Interviewer: What surface does this antibody Fv cover on its target, the CgmR-like C-terminal domain protein of the TetR regulator family from Collimonas pratensis?

The target is: MVVAMIDDMFEHTRSLVEQAIKMEKDVPNTILRSMVRLTADVSGRMKDFSQGLFQSAVAEEPRVIEPFSQFYGDYWAKIVEEAQDPVRALMIWTSVEGLILLDSYKPPPYTHEQRNALVELLLVEATHA

The starting design is: VH: QVQLLESGAVLARPGTSVKISCKASGFDFTAFYLHWVKQRPGQGLEWIGGNLPFNNNQMYDPKFQGRVTITADTSTSTVFMELSSLRSEDTAVYYCARIFEPPTSYWGQGTLVTVSS VL: DIQMTQSPSSLSASVGDRVTITCKASQDIVNFLSWYQQKPEKAPKSLIYYAYNLADGVPSRFSGSGSGTDYTLTISSLQPEDFATYYCLQLFDLPFTFGGGTKVEIK

Designer: It covers a mostly helical face, where hydrophobic patches lie among charged side chains, plus an adjoining loop. All structures and binding outcomes here come from computation, not measurement. Binder residues carry VH or VL, and numbering runs sequentially along each chain.

Interviewer: What does VH Phe32→Tyr do in CDR-H1?

Designer: The phenylalanine rests against target Glu120, Leu123 and Val124. With tyrosine, predicted binding is reduced. The Fv docks differently, and the tyrosine hydrogen-bonds to the backbone of target Arg45. The original, largely nonpolar site may accommodate a hydroxyl poorly, so phenylalanine stays.

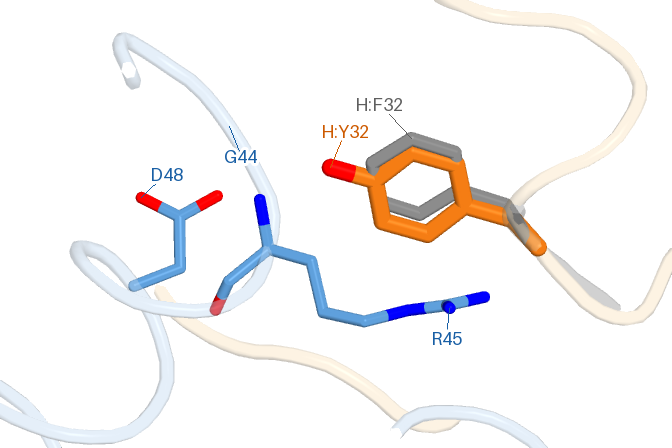
VH Phe32→Tyr is overlaid near target Gly44, Arg45 and Asp48, with the old side chain gray, the new orange and the target blue. Dashes in these pictures mark polar contacts in a single prediction; the description keeps to bonds found in a majority of the models.

Interviewer: And VL Phe92→Lys, in CDR-L3?

Designer: That residue lies against target Gln19 and hydrogen-bonds to it through its own backbone. The variant is far less likely to bind, by the model, and is dropped. No reliable pose emerges, so I can only suggest that a flexible, charged chain replaces the ring's packing badly.

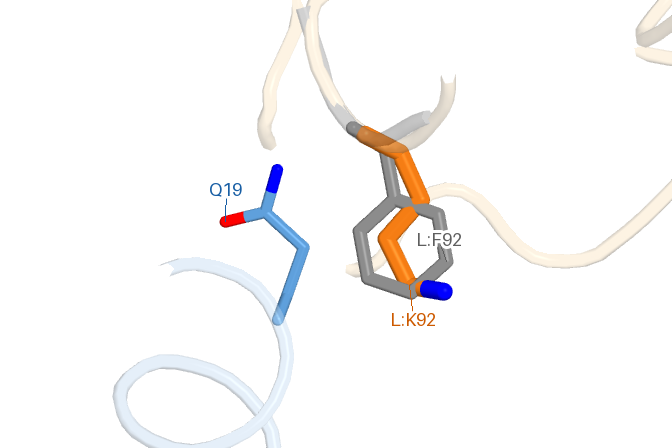
VL Phe92→Lys is overlaid on the earlier pose beside target Gln19.

Interviewer: What about VL Tyr50→Asn with VL Tyr52→Trp, both in CDR-L2?

Designer: VL Tyr50 contacts target Ala40 and Asp41, while VL Tyr52 grazes target Ser43 and Arg45. The pair is predicted to weaken binding greatly and is discarded. The model cannot place this Fv with confidence. Losing one ring or enlarging the other could be responsible.

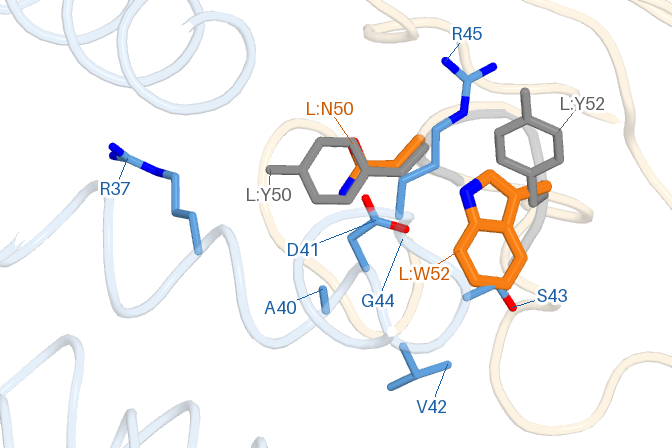
VL Tyr50→Asn and VL Tyr52→Trp are overlaid on the earlier pose near target Ala40, Asp41, Ser43 and Arg45.

Interviewer: How does VH Arg98→Asn fare with VL Tyr50→Leu?

Designer: The CDR-H3 arginine forms a salt bridge with target Glu120, and the tyrosine covers target Ala40 and Asp41. This variant is inferior by the score, so the starting design stands. In a different pose, the asparagine hydrogen-bonds to target Arg45 and the leucine meets target Leu53, Ser56 and Val58. The bridge, the ring or both probably help hold the original orientation.

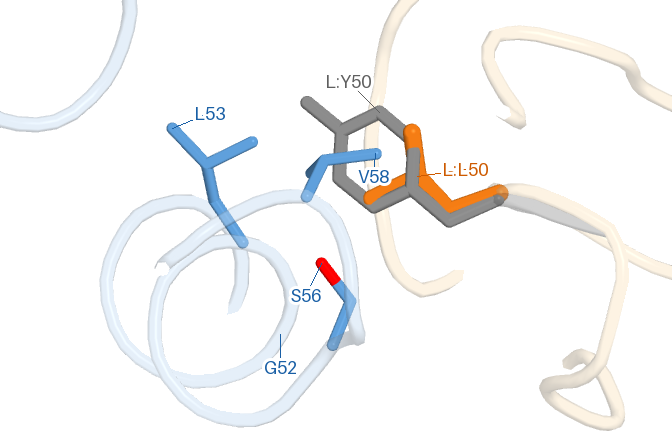
VL Tyr50→Leu is overlaid near target Leu53, Ser56 and Val58.

Interviewer: What happens with VH Pro102→Val and VL Asn31→Asp?

Designer: The CDR-H3 proline touches target Arg37 and Ala40, and the CDR-L1 asparagine has no steady partner. Predicted binding is improved, making this the best design so far. The valine brushes target Val119, Glu120 and Leu123. The aspartate forms a salt bridge with target Arg45, though it sits near the like charge of target Asp41. That bridge or a freer CDR-H3 may outweigh contacts lost at VH Thr30 and VH Phe100.

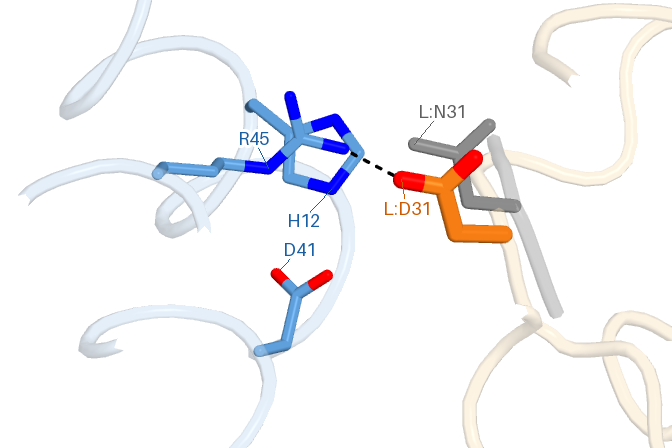
VL Asn31→Asp is shown with target His12, Asp41 and Arg45.

Interviewer: On that background, what do VL Leu91→Phe and VL Asp93→Asn do?

Designer: In CDR-L3, the leucine just reaches target Met23 and the aspartate hydrogen-bonds to target Gln19. Predicted binding is essentially unchanged, and neither is kept. The phenylalanine finds no stable contact, while the asparagine preserves the hydrogen bond, which apparently needs no charge.

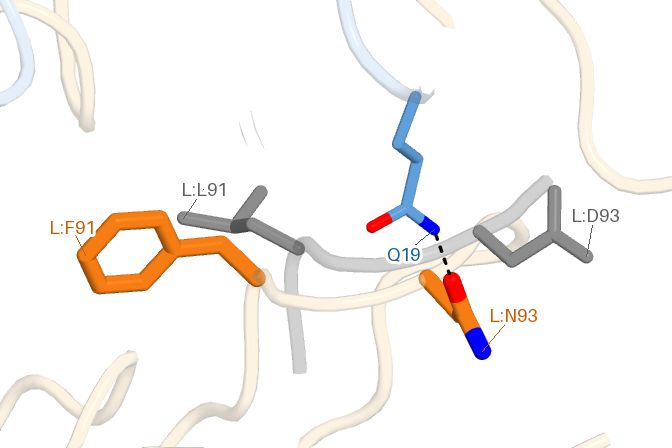
VL Leu91→Phe and VL Asp93→Asn appear with target Gln19.

Interviewer: And VL Leu54→Asp alone?

Designer: This CDR-L2 leucine has no lasting contact with the target. The variant is about level by the score, so leucine remains. The aspartate only skims target His112, probably too lightly to matter.

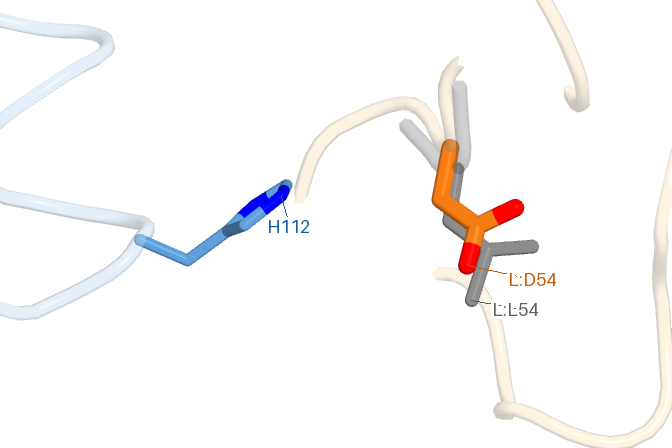
VL Leu54→Asp is shown beside target His112.

Interviewer: What comes of VH Pro103→Ile with VL Phe32→Trp?

Designer: The CDR-H3 proline sits against target Asn116, and the CDR-L1 phenylalanine against target Leu16 and Leu38. The variant is about as likely to bind, by the model, and is not adopted. Isoleucine reaches target Val119 and Glu120, and tryptophan spans target Leu16, Ala20 and Met23. VL Asp31 loses its salt bridge, however, which may cancel the added packing.

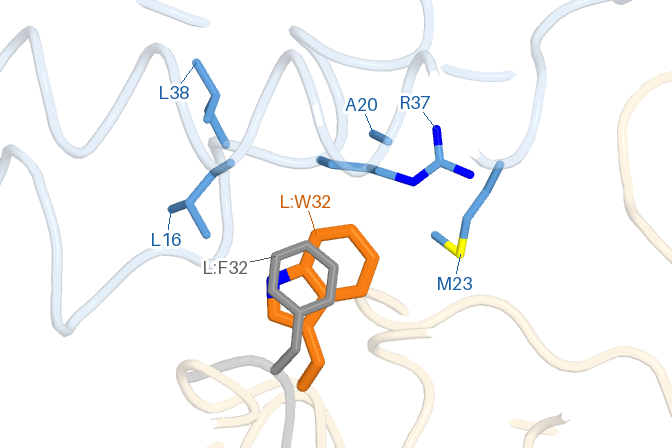
VL Phe32→Trp appears among target Leu16, Ala20, Met23 and Leu38.

Interviewer: How about VL Val30→Leu with VL Asp56→Arg?

Designer: The CDR-L1 valine contacts target His12 and Leu16, and the CDR-L2 aspartate hydrogen-bonds to target Asn116. Predicted binding stays about the same, and both originals remain. Leucine lies on target Ser15 and Leu16, while arginine pairs with target Glu113. Each seems to trade one contact for a comparable one.

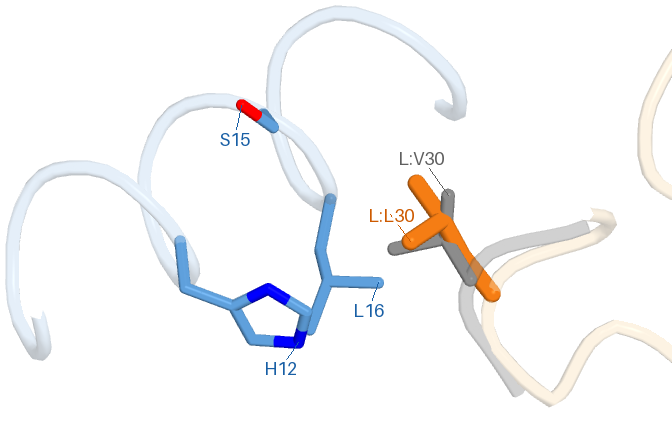
VL Val30→Leu is shown with target His12, Ser15 and Leu16.

Interviewer: What about VH Phe32→Asn plus VL Leu91→Trp?

Designer: The phenylalanine covers target Glu120, Leu123 and Val124, and the leucine grazes target Met23. By the score there is little difference, so neither carries forward. Asparagine keeps only faint contact with target Glu120 and Leu123, while the tryptophan's backbone hydrogen-bonds to target Gln19. New contacts around target Gln19 and Met23 may compensate for the missing ring.

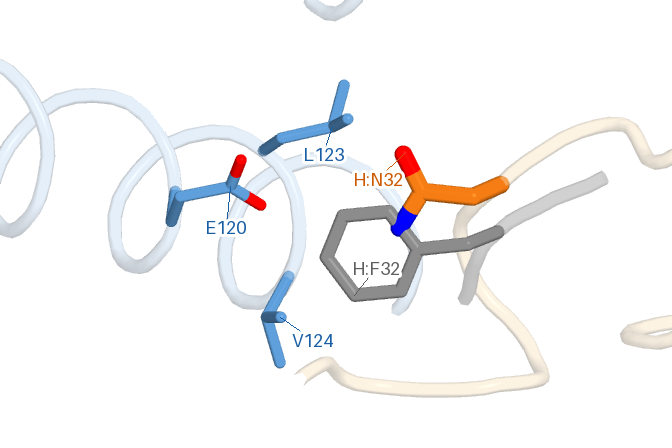
VH Phe32→Asn appears with target Glu120, Leu123 and Val124.

Interviewer: And the neighbouring substitutions VH Val102→Phe and VH Pro103→His?

Designer: The valine lightly touches target Val119, Glu120 and Leu123, and the proline meets target Asn116. Together the substitutions are predicted to diminish binding and are set aside. Phenylalanine lies against target Arg37 and Leu38, and histidine touches and hydrogen-bonds to target Asn116. VH Glu101 loses its packing against target Arg37, and VL Asp31 its salt bridge. The bulky phenyl ring may unsettle the loop, though its effect is not isolated.

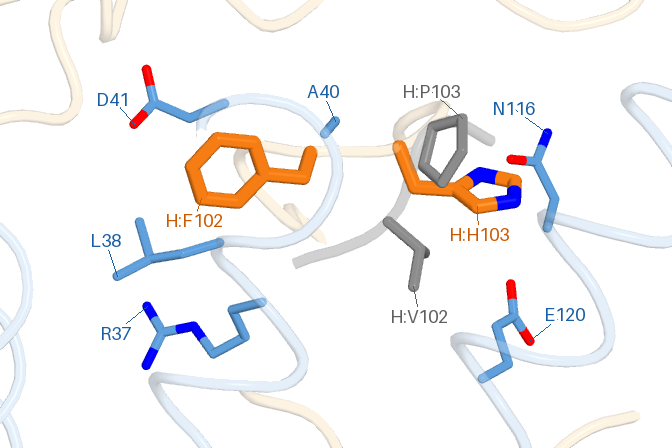
VH Val102→Phe and VH Pro103→His are overlaid near target Arg37, Leu38, Asn116 and Glu120.

Interviewer: What does VL Phe32→Pro do?

Designer: The ring contacts target Leu16 and Leu38. Proline is predicted to strengthen binding and joins the best design so far. It still touches target Leu16, which VL Phe92 now reaches too, and VH Phe100 regains target Met23 and Arg37, although VH Tyr33 loses a hydrogen bond. Since the variant with tryptophan here comes out level, loop shape may matter more than side-chain area.

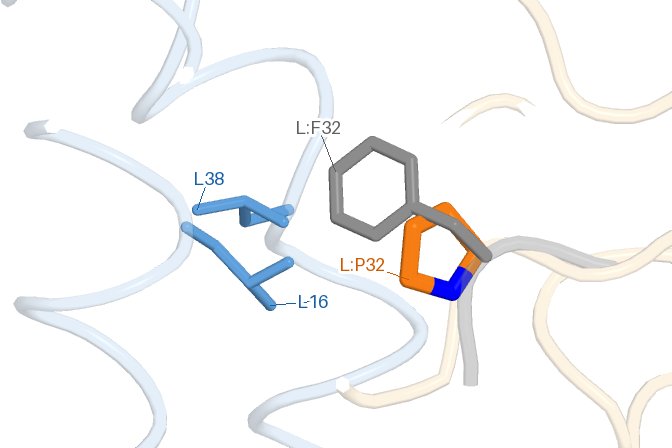
VL Phe32→Pro is shown with target Leu16 and Leu38.

Interviewer: How does VH Pro103→His fare alongside VL Val30→Phe?

Designer: The proline rests on target Asn116, and the valine on target His12 and Leu16. This variant is superior by the score, and both substitutions are kept. Histidine retains that asparagine contact and adds packing and a hydrogen bond with target Glu120. Phenylalanine spreads over target His12, Ser15 and Leu16, its backbone hydrogen-bonding to the first. Both may fill their sites better, but the same histidine also occurs in an inferior variant, so its surroundings seem to matter.

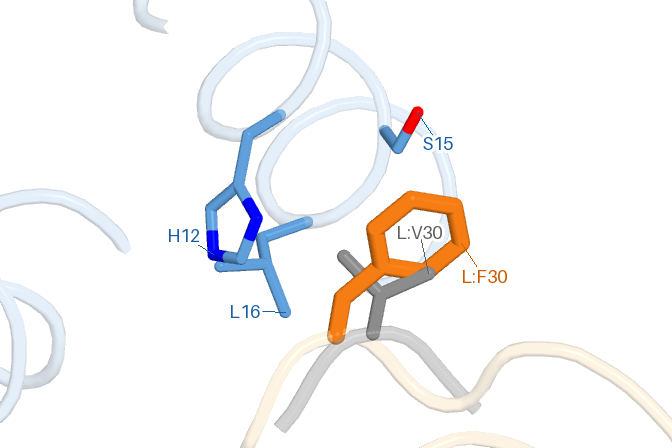
VL Val30→Phe appears with target His12, Ser15 and Leu16.

Interviewer: What about VH Ala31→Trp with VL Phe92→Lys?

Designer: The CDR-H1 alanine nestles against target Val124 and Thr127, with its backbone hydrogen-bonded to target Arg33. The phenylalanine contacts target Leu16 and Gln19. Predicted binding is sharply reduced, and the pair is rejected. There is no trustworthy pose to interpret. Tryptophan may crowd the alanine's site, but the lysine could suffice, given its effect alone.

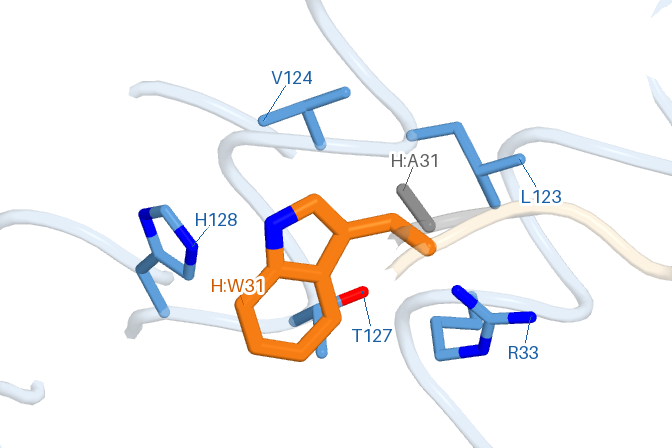
VH Ala31→Trp is shown near target Arg33, Val124 and Thr127.

Interviewer: Which design is best overall?

Designer: The one combining VH Pro102→Val, VH Pro103→His, VL Val30→Phe, VL Asn31→Asp and VL Phe32→Pro. By the model, it is far more likely to bind than the start, and its interface is confidently predicted.

Its sequence is: VH: QVQLLESGAVLARPGTSVKISCKASGFDFTAFYLHWVKQRPGQGLEWIGGNLPFNNNQMYDPKFQGRVTITADTSTSTVFMELSSLRSEDTAVYYCARIFEVHTSYWGQGTLVTVSS VL: DIQMTQSPSSLSASVGDRVTITCKASQDIFDPLSWYQQKPEKAPKSLIYYAYNLADGVPSRFSGSGSGTDYTLTISSLQPEDFATYYCLQLFDLPFTFGGGTKVEIK

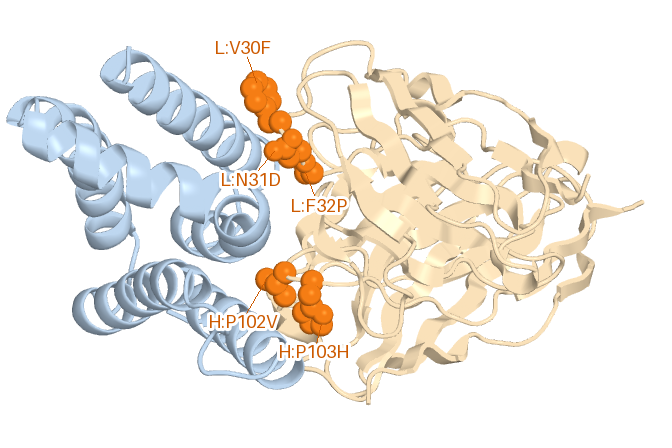
The whole final complex shows the target in pale blue, the binder in pale orange and the substituted side chains as orange spheres.

Interviewer: So what does this target want from a binder?

Designer: The predictions favor matched charges surrounded by close packing. VH Arg98 pairs with target Glu120, VH Glu101 with target Arg33 and Arg37, and VL Asp31 with target Arg45. Small VH Ala31 and nonpolar VH Phe32 cover the patch around target Val124. In CDR-H3, they favor compact VH Val102 beside hydrogen-bonding VH His103, though neither is assessed alone. Around target Leu16 they favor VL Phe30, VL Pro32 and VL Phe92, with aromatic VL Tyr50 over target Ala40.

They argue against lysine at VL 92 and tyrosine at VH 32. On the less direct evidence of paired substitutions, they also discourage replacing VL Tyr50 or VH Arg98 and putting large rings at VH 102 or, least certainly, VH 31.